# Side-chain substitutions in a minibinder for an HpcH/HpaI aldolase domain protein

The target is an HpcH/HpaI aldolase/citrate lyase domain-containing protein from the FCB group.

Target sequence: MRKNKLKEILKSDKPVTCGWLHIPNSWTAEVMANAGWDCVTVDMQHGLHSIETAIQMMQAISTTETVPLARSNWNIPGEIMKLLDGGAYGIICPMINTKEECESFVGACKYPPLGYRSFGPTRARVYAGRDYGDYANDEILTLAMVETQEAIENISGICSVKGLDGIFIGSGDLKLSIKANTKVVDATELFDQAVEIVLRECQQKNLMAGVWCATVKDAKKMIERGFKFIALKSDSMMLTQYAKEQASALKEGL

Starting binder sequence: SPEAERATQERMQRAFKKLMKQQRRIIRRAERNGGGEEDYAEARREGEEAEREFRREMNEARAAAQ

In silico complex, binder last:
């Protein structure tokens, strides 16, 4: 089976770098896969992809050594399994709030006896090799998104789930959740302390901690804090930002 | 040590749970009392005191891990 190169990086002191895909197109996926990321994530939750488009995007990514990951729409086993059968080498699952939800997610990613994933790796066998069924349980990465105050309160249980490889912090939703539950105080410091609680739990349980960042500056700060999985911007953000900059620069002095 | 780091984690997690429970209770009381500016001003004072206690507990947990 084709090995998951992210596992070797995670054994080192270096973080995994991840591009993020919102544009529903195989050509933009190929552009991003050639940019030098360790992996790229096909974002089904907030990206505008159908499952058929997502598979075509993963086909484009497979022309390179860049590792294809996916963020699932939700914690729905059938949708997770389709992304895995499509060739994703890891799943980021949004809105994990409890140990039981994390168990359901991880179980959807693993074949028996480690989980309940149904065996039918269509494209995944073409990409990974004929022995996919023998090694998939070891090679597929599982990241639970923690993005609510409830998830923080349950972090020990979530991180205790067998077969979980990491936590991905949904910073935007976590800030909103903490603010909604602490309306009468400043939530900014509480967010930072919640992040520390997650990082320490990941260190204790030997799990990777992941986060999405809007800027390289913030990404480097998160690496210094101990994050090992760094997603940066998105294809649509990079295109939008650069197109606006070029149009504005051309108009200056006209 | 591993044992000290585990104890620190457990203290921090308990402190966070306690704070969230206190904040939910304080907010619910203010909303039951009418949800006016005076009700939220009182709740803010209570919430800020609970946050100060939480910060102290977090700092003590960090110090014990050193």

All structures and effects described here come from computer predictions of the interface, and none has been measured.

## Variant 1

Q: In the binder's first helix, K17 rests against target E153 and L19 against target L190. What follows from K to E at position 17 together with L to K at position 19?

A: Predicted binding is much weaker, and the starting design remains the parent. The variant cannot be placed reliably on the target. The glutamate may repel E153, and the lysine may bring charge into a nonpolar contact, but their effects cannot be separated.

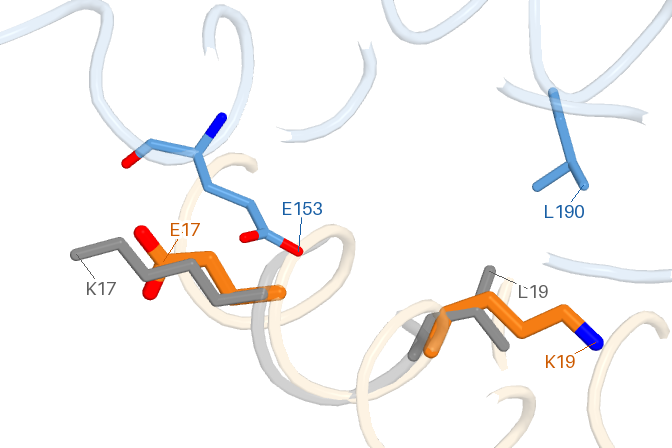
K to E at position 17 and L to K at position 19 near target E153 and L190, with old side chains gray, new ones orange and target residues blue. Each close-up shows one of several predicted models, with close polar atoms joined by dashes; the description keeps to bonds found in a majority of the models.

## Variant 2

Q: Binder E5 forms a salt bridge with target R200, while R44, in the second helix, touches target V184 and hydrogen-bonds to its backbone. How do E to N at position 5 and R to V at position 44 fare?

A: The pair is predicted to be damaging and is dropped. No dependable model of the complex emerges. Asparagine lacks the charge for the salt bridge and valine's side chain cannot donate a hydrogen bond, so either loss could be responsible.

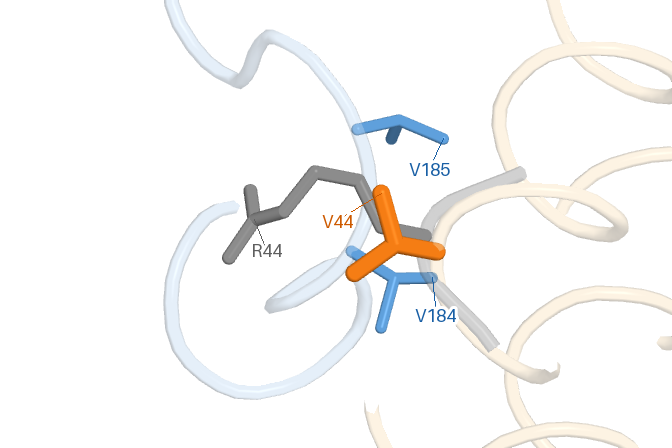
R to V at position 44, with target V184 and V185.

## Variant 3

Q: T8, in the binder's first helix, only grazes target R200. What does T to Y at position 8 do?

A: It makes predicted binding much weaker, so threonine stays. The binder's placement becomes uncertain. Perhaps a large aromatic ring does not fit at this edge of the interface.

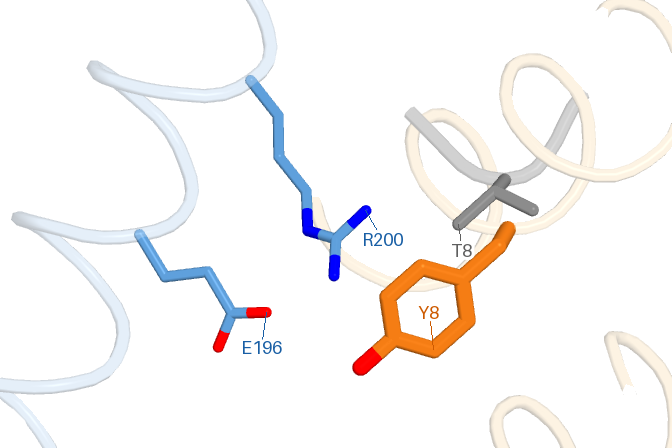
T to Y at position 8, with target E196 and R200.

## Variant 4

Q: Late in the first helix, binder E31 makes a salt bridge with K183 in a target loop. What is the effect of E to W at position 31?

A: Predicted binding is weaker, and the parent is retained. The modelled arrangement is too uncertain to show new contacts, but a bulky, neutral ring plausibly suits the lysine less well than a carboxylate does.

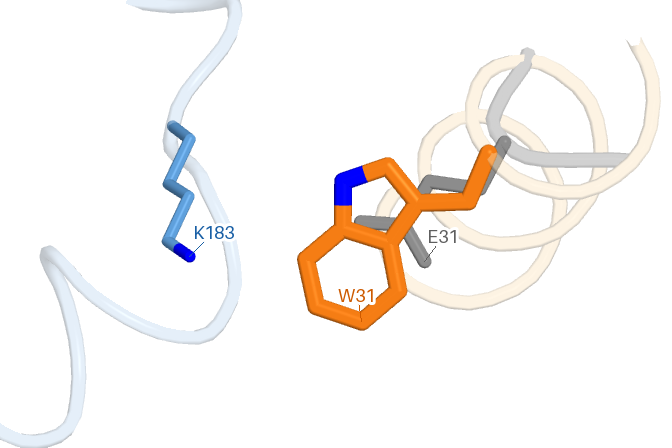
E to W at position 31, with target K183.

## Variant 5

Q: Binder E5 pairs with target R200, and Q9, a turn along the helix, lies against target R200 and Q204. What happens with E to Q at position 5 and Q to D at position 9?

A: Together they are predicted to be very damaging, and neither is kept. With no trustworthy bound structure, the cause is open: glutamine removes the charge at position 5, while aspartate may be too short to preserve the packing at position 9.

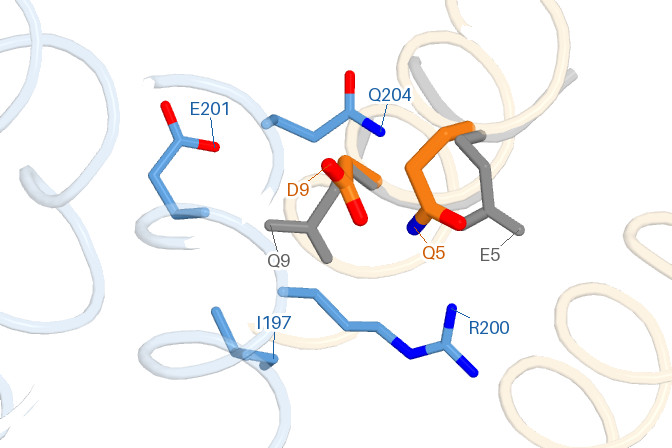
E to Q at position 5 and Q to D at position 9, overlaid on the parent's pose, with target I197, R200, E201 and Q204.

## Variant 6

Q: Binder T8 brushes target R200, and E51, in the second helix, sits near the similarly charged target E189. What comes of T to A at position 8 with E to M at position 51?

A: Predicted binding is much stronger, and this variant becomes the parent. A8 makes no lasting target contact, while M51 packs against target V185 and E189. Binder Q23 also gains contact with V185, and binder R62 hydrogen-bonds to target Q193. Replacing charge repulsion with nonpolar packing is a likely explanation, though alanine may also help by favoring the helix. Neither substitution is tested alone.

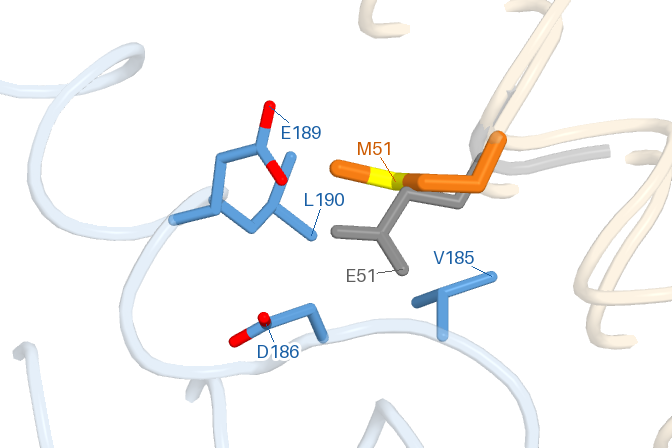
E to M at position 51, with target V185, D186, E189 and L190.

## Variant 7

Q: In the new parent's first helix, M20 nestles among target Q149, E153, T182 and L190. How does M to F at position 20 compare?

A: This substitution is predicted to be damaging, so methionine remains. F20 keeps the other contacts but misses E153, and binder F16 loses E153 too. A rigid ring may follow this surface less well than a flexible chain.

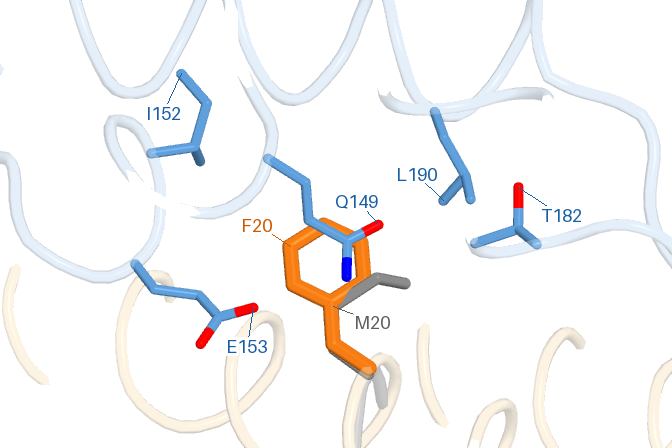
M to F at position 20, with target Q149, I152, E153, T182 and L190.

## Variant 8

Q: Binder L19 leans on target L190. What results from L to G at position 19?

A: Predicted binding is about the same, and the parent keeps leucine. G19 has no steady target contact, and binder M20 and M58 lose target E153 and I197, respectively. Meanwhile, binder R24, I27 and E31 pick up target N181, V184 and K183, in that order, which may offset the losses.

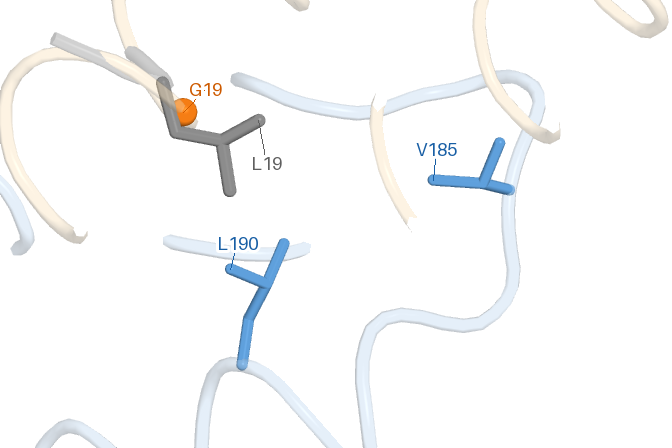
L to G at position 19, with target V185 and L190.

## Variant 9

Q: R24, in the binder's first helix, forms a salt bridge with target E153. What does R to K at position 24 change?

A: The substitution is predicted to be tolerated, though it is not carried forward. K24 finds no consistent partner, binder M20 loses contact with E153, and binder R6 gains contact with target Q204. This suggests that the salt bridge contributes little.

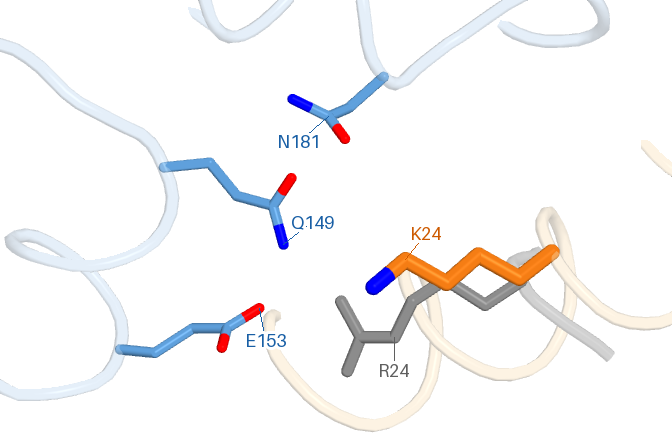
R to K at position 24, with target Q149, E153 and N181.

## Variant 10

Q: G47, in the binder's second helix, scarcely reaches target loop residues V184 and V185. How does G to M at position 47 turn out?

A: Predicted binding is weaker, and glycine stays. M47 does pack against both valines, and some contacts appear elsewhere, but binder F16 and L19 lose target L190. The added bulk may wedge the binder away from that nonpolar patch.

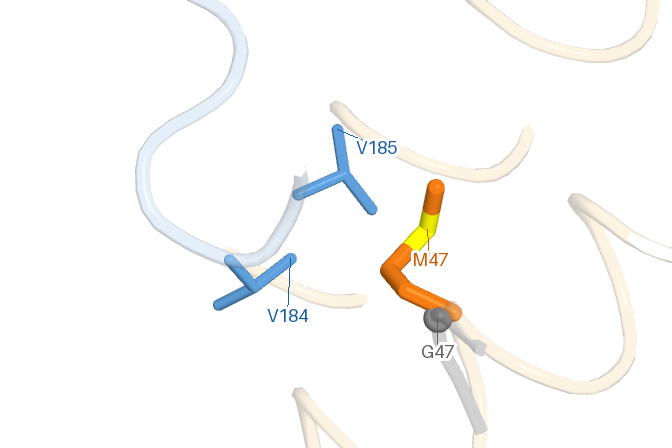
G to M at position 47, with target V184 and V185.

## Variant 11

Q: In the current parent, R44 makes only glancing contact with target V184. What about R to K at position 44?

A: Predicted binding is essentially unchanged, and the parent stands. K44 touches V184 just as lightly, so either long, positive side chain seems to serve here.

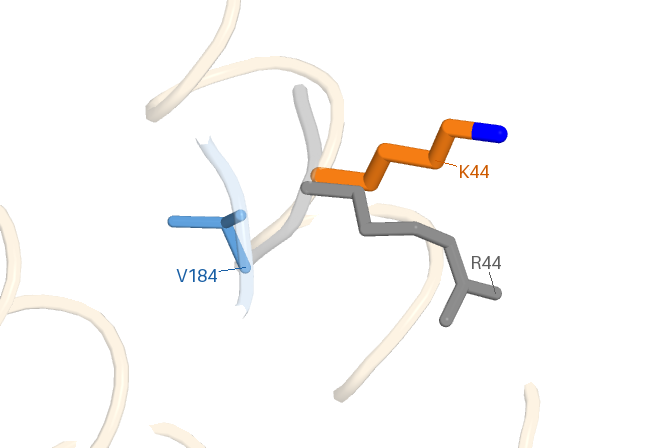
R to K at position 44, with target V184.

## Variant 12

Q: E10, in the binder's first helix, has no regular contact with the target. What follows from reversing its charge, with E to R at position 10?

A: The reversal is predicted to be tolerated but is not adopted. R10 also stays clear of the target, which probably explains why its charge matters little. Next door, binder Q9 trades a hydrogen bond to the backbone of target R200 for bonds to target E201 and the I197 backbone.

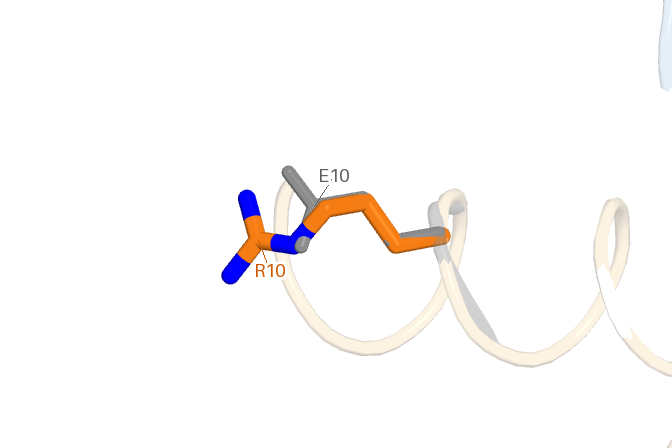
E to R at position 10, with no target residue near enough to be drawn.

## Variant 13

Q: F54, in the binder's second helix, lies against target L190 and Q193. What is the result of F to R at position 54?

A: Predicted binding is weaker, so phenylalanine is retained. R54 makes no stable target contact, and binder F16 and M20 both lose target E153, although binder E5 and Q9 find new hydrogen bonds. A charged group is probably a poor replacement for an aromatic face against L190.

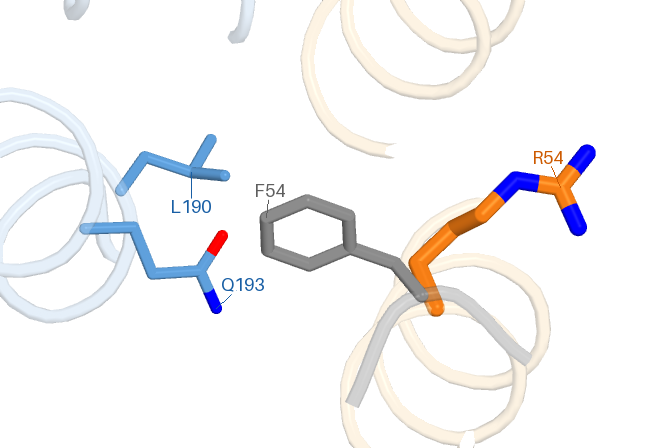
F to R at position 54, with target L190 and Q193.

## Variant 14

Q: Q13, in the binder's first helix, touches target I155 and hydrogen-bonds to target E201. How does Q to I at position 13 fare?

A: It is predicted to be advantageous, and the variant becomes the parent. I13 keeps the I155 contact without the hydrogen bond. Binder E5 and R6 gain hydrogen bonds with target Q204, binder Q9 shifts its bond from the backbone of target R200 to that of I197, and binder K17 loses one to the target E153 backbone. A nonpolar partner for I155 may be worth more than glutamine's polar bond.

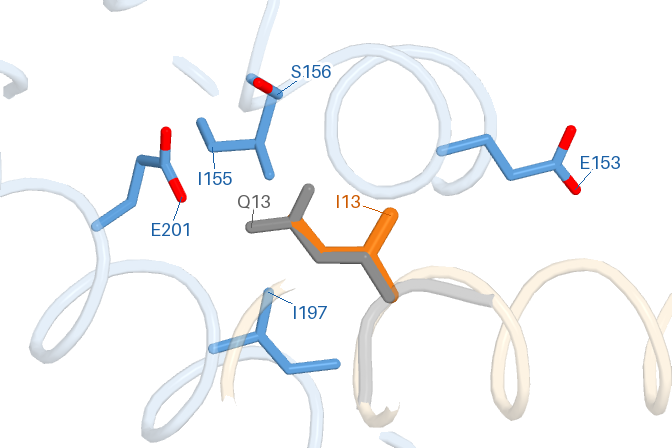
Q to I at position 13, with target E153, I155, S156, I197 and E201.

## Variant 15

Q: Midway along the first helix, binder F16 sits among target I152, E153, L190 and I197. What happens with F to T at position 16?

A: Predicted binding is much weaker, and the parent is kept. T16 only skims target Q149, L190 and I197, and binder R6 loses its salt bridge to target E201 and its hydrogen bond to target Q204. Threonine is probably too small to fill the largely nonpolar space between these target helices.

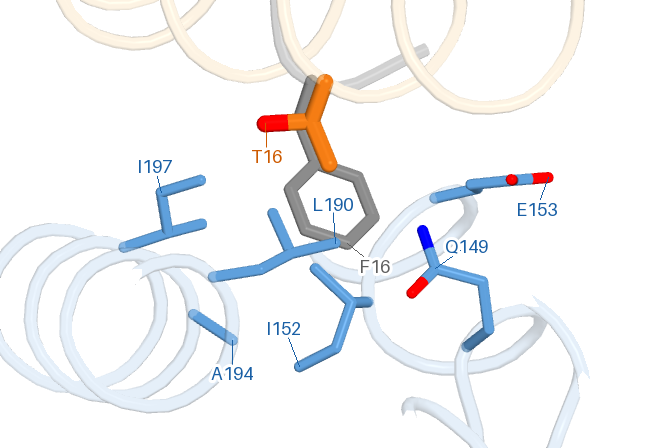
F to T at position 16, with target Q149, I152, E153, L190, A194 and I197.

## Variant 16

Q: Binder L19 still rests on target L190. What is the effect of L to V at position 19?

A: Predicted binding is stronger, and the substitution is kept. V19 itself hardly reaches L190, but binder F16 and M20 now contact target I178, and binder R24 hydrogen-bonds to target N181. Binder M58 loses target I197. The shorter side chain may let its neighbors settle closer. Glycine brings no such predicted gain, perhaps because it also makes the helix more flexible.

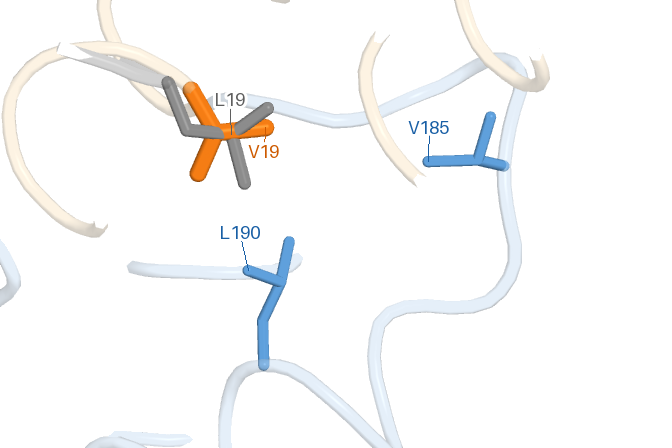
L to V at position 19, with target V185 and L190.

## The resulting design and what the target favors

Variant 16 is the best design overall, with much stronger predicted binding than the start. It carries T to A at position 8, Q to I at position 13, L to V at position 19 and E to M at position 51.

Final binder sequence: SPEAERAAQERMIRAFKKVMKQQRRIIRRAERNGGGEEDYAEARREGEEAMREFRREMNEARAAAQ

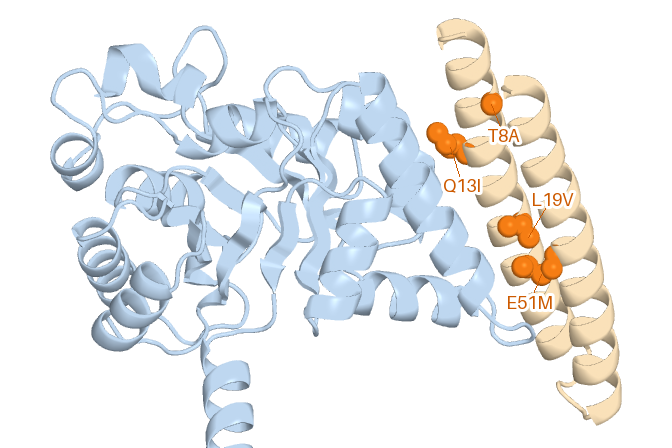
The whole final complex, with the target pale blue, the binder pale orange and side chains that differ from the start as orange spheres.

The predictions favor a nonpolar center on the binder's first helix: a large aromatic residue at position 16 reaching target I152, I178, L190 and I197, flexible methionine at 20, isoleucine at 13 beside target I155, and compact valine at 19. On the second helix, they favor phenylalanine at 54 against target L190. Methionine at 51, beside target V185 and E189, is favored in combination with alanine at 8.

Around this center, binder E5, R6, R55 and R62 form modelled salt bridges with target R200, E201, E189 and E196, respectively, though none is tested alone. Arginine at binder position 10 and lysine at 24 or 44 are predicted to be tolerated.

The predictions argue against bulky replacements at binder positions 8, 31 and 47, a small polar residue at 16, a rigid ring at 20 and arginine at 54. They also disfavor the paired substitutions that alter charge at 17 and 19, at 5 and 9, and at 5 and 44.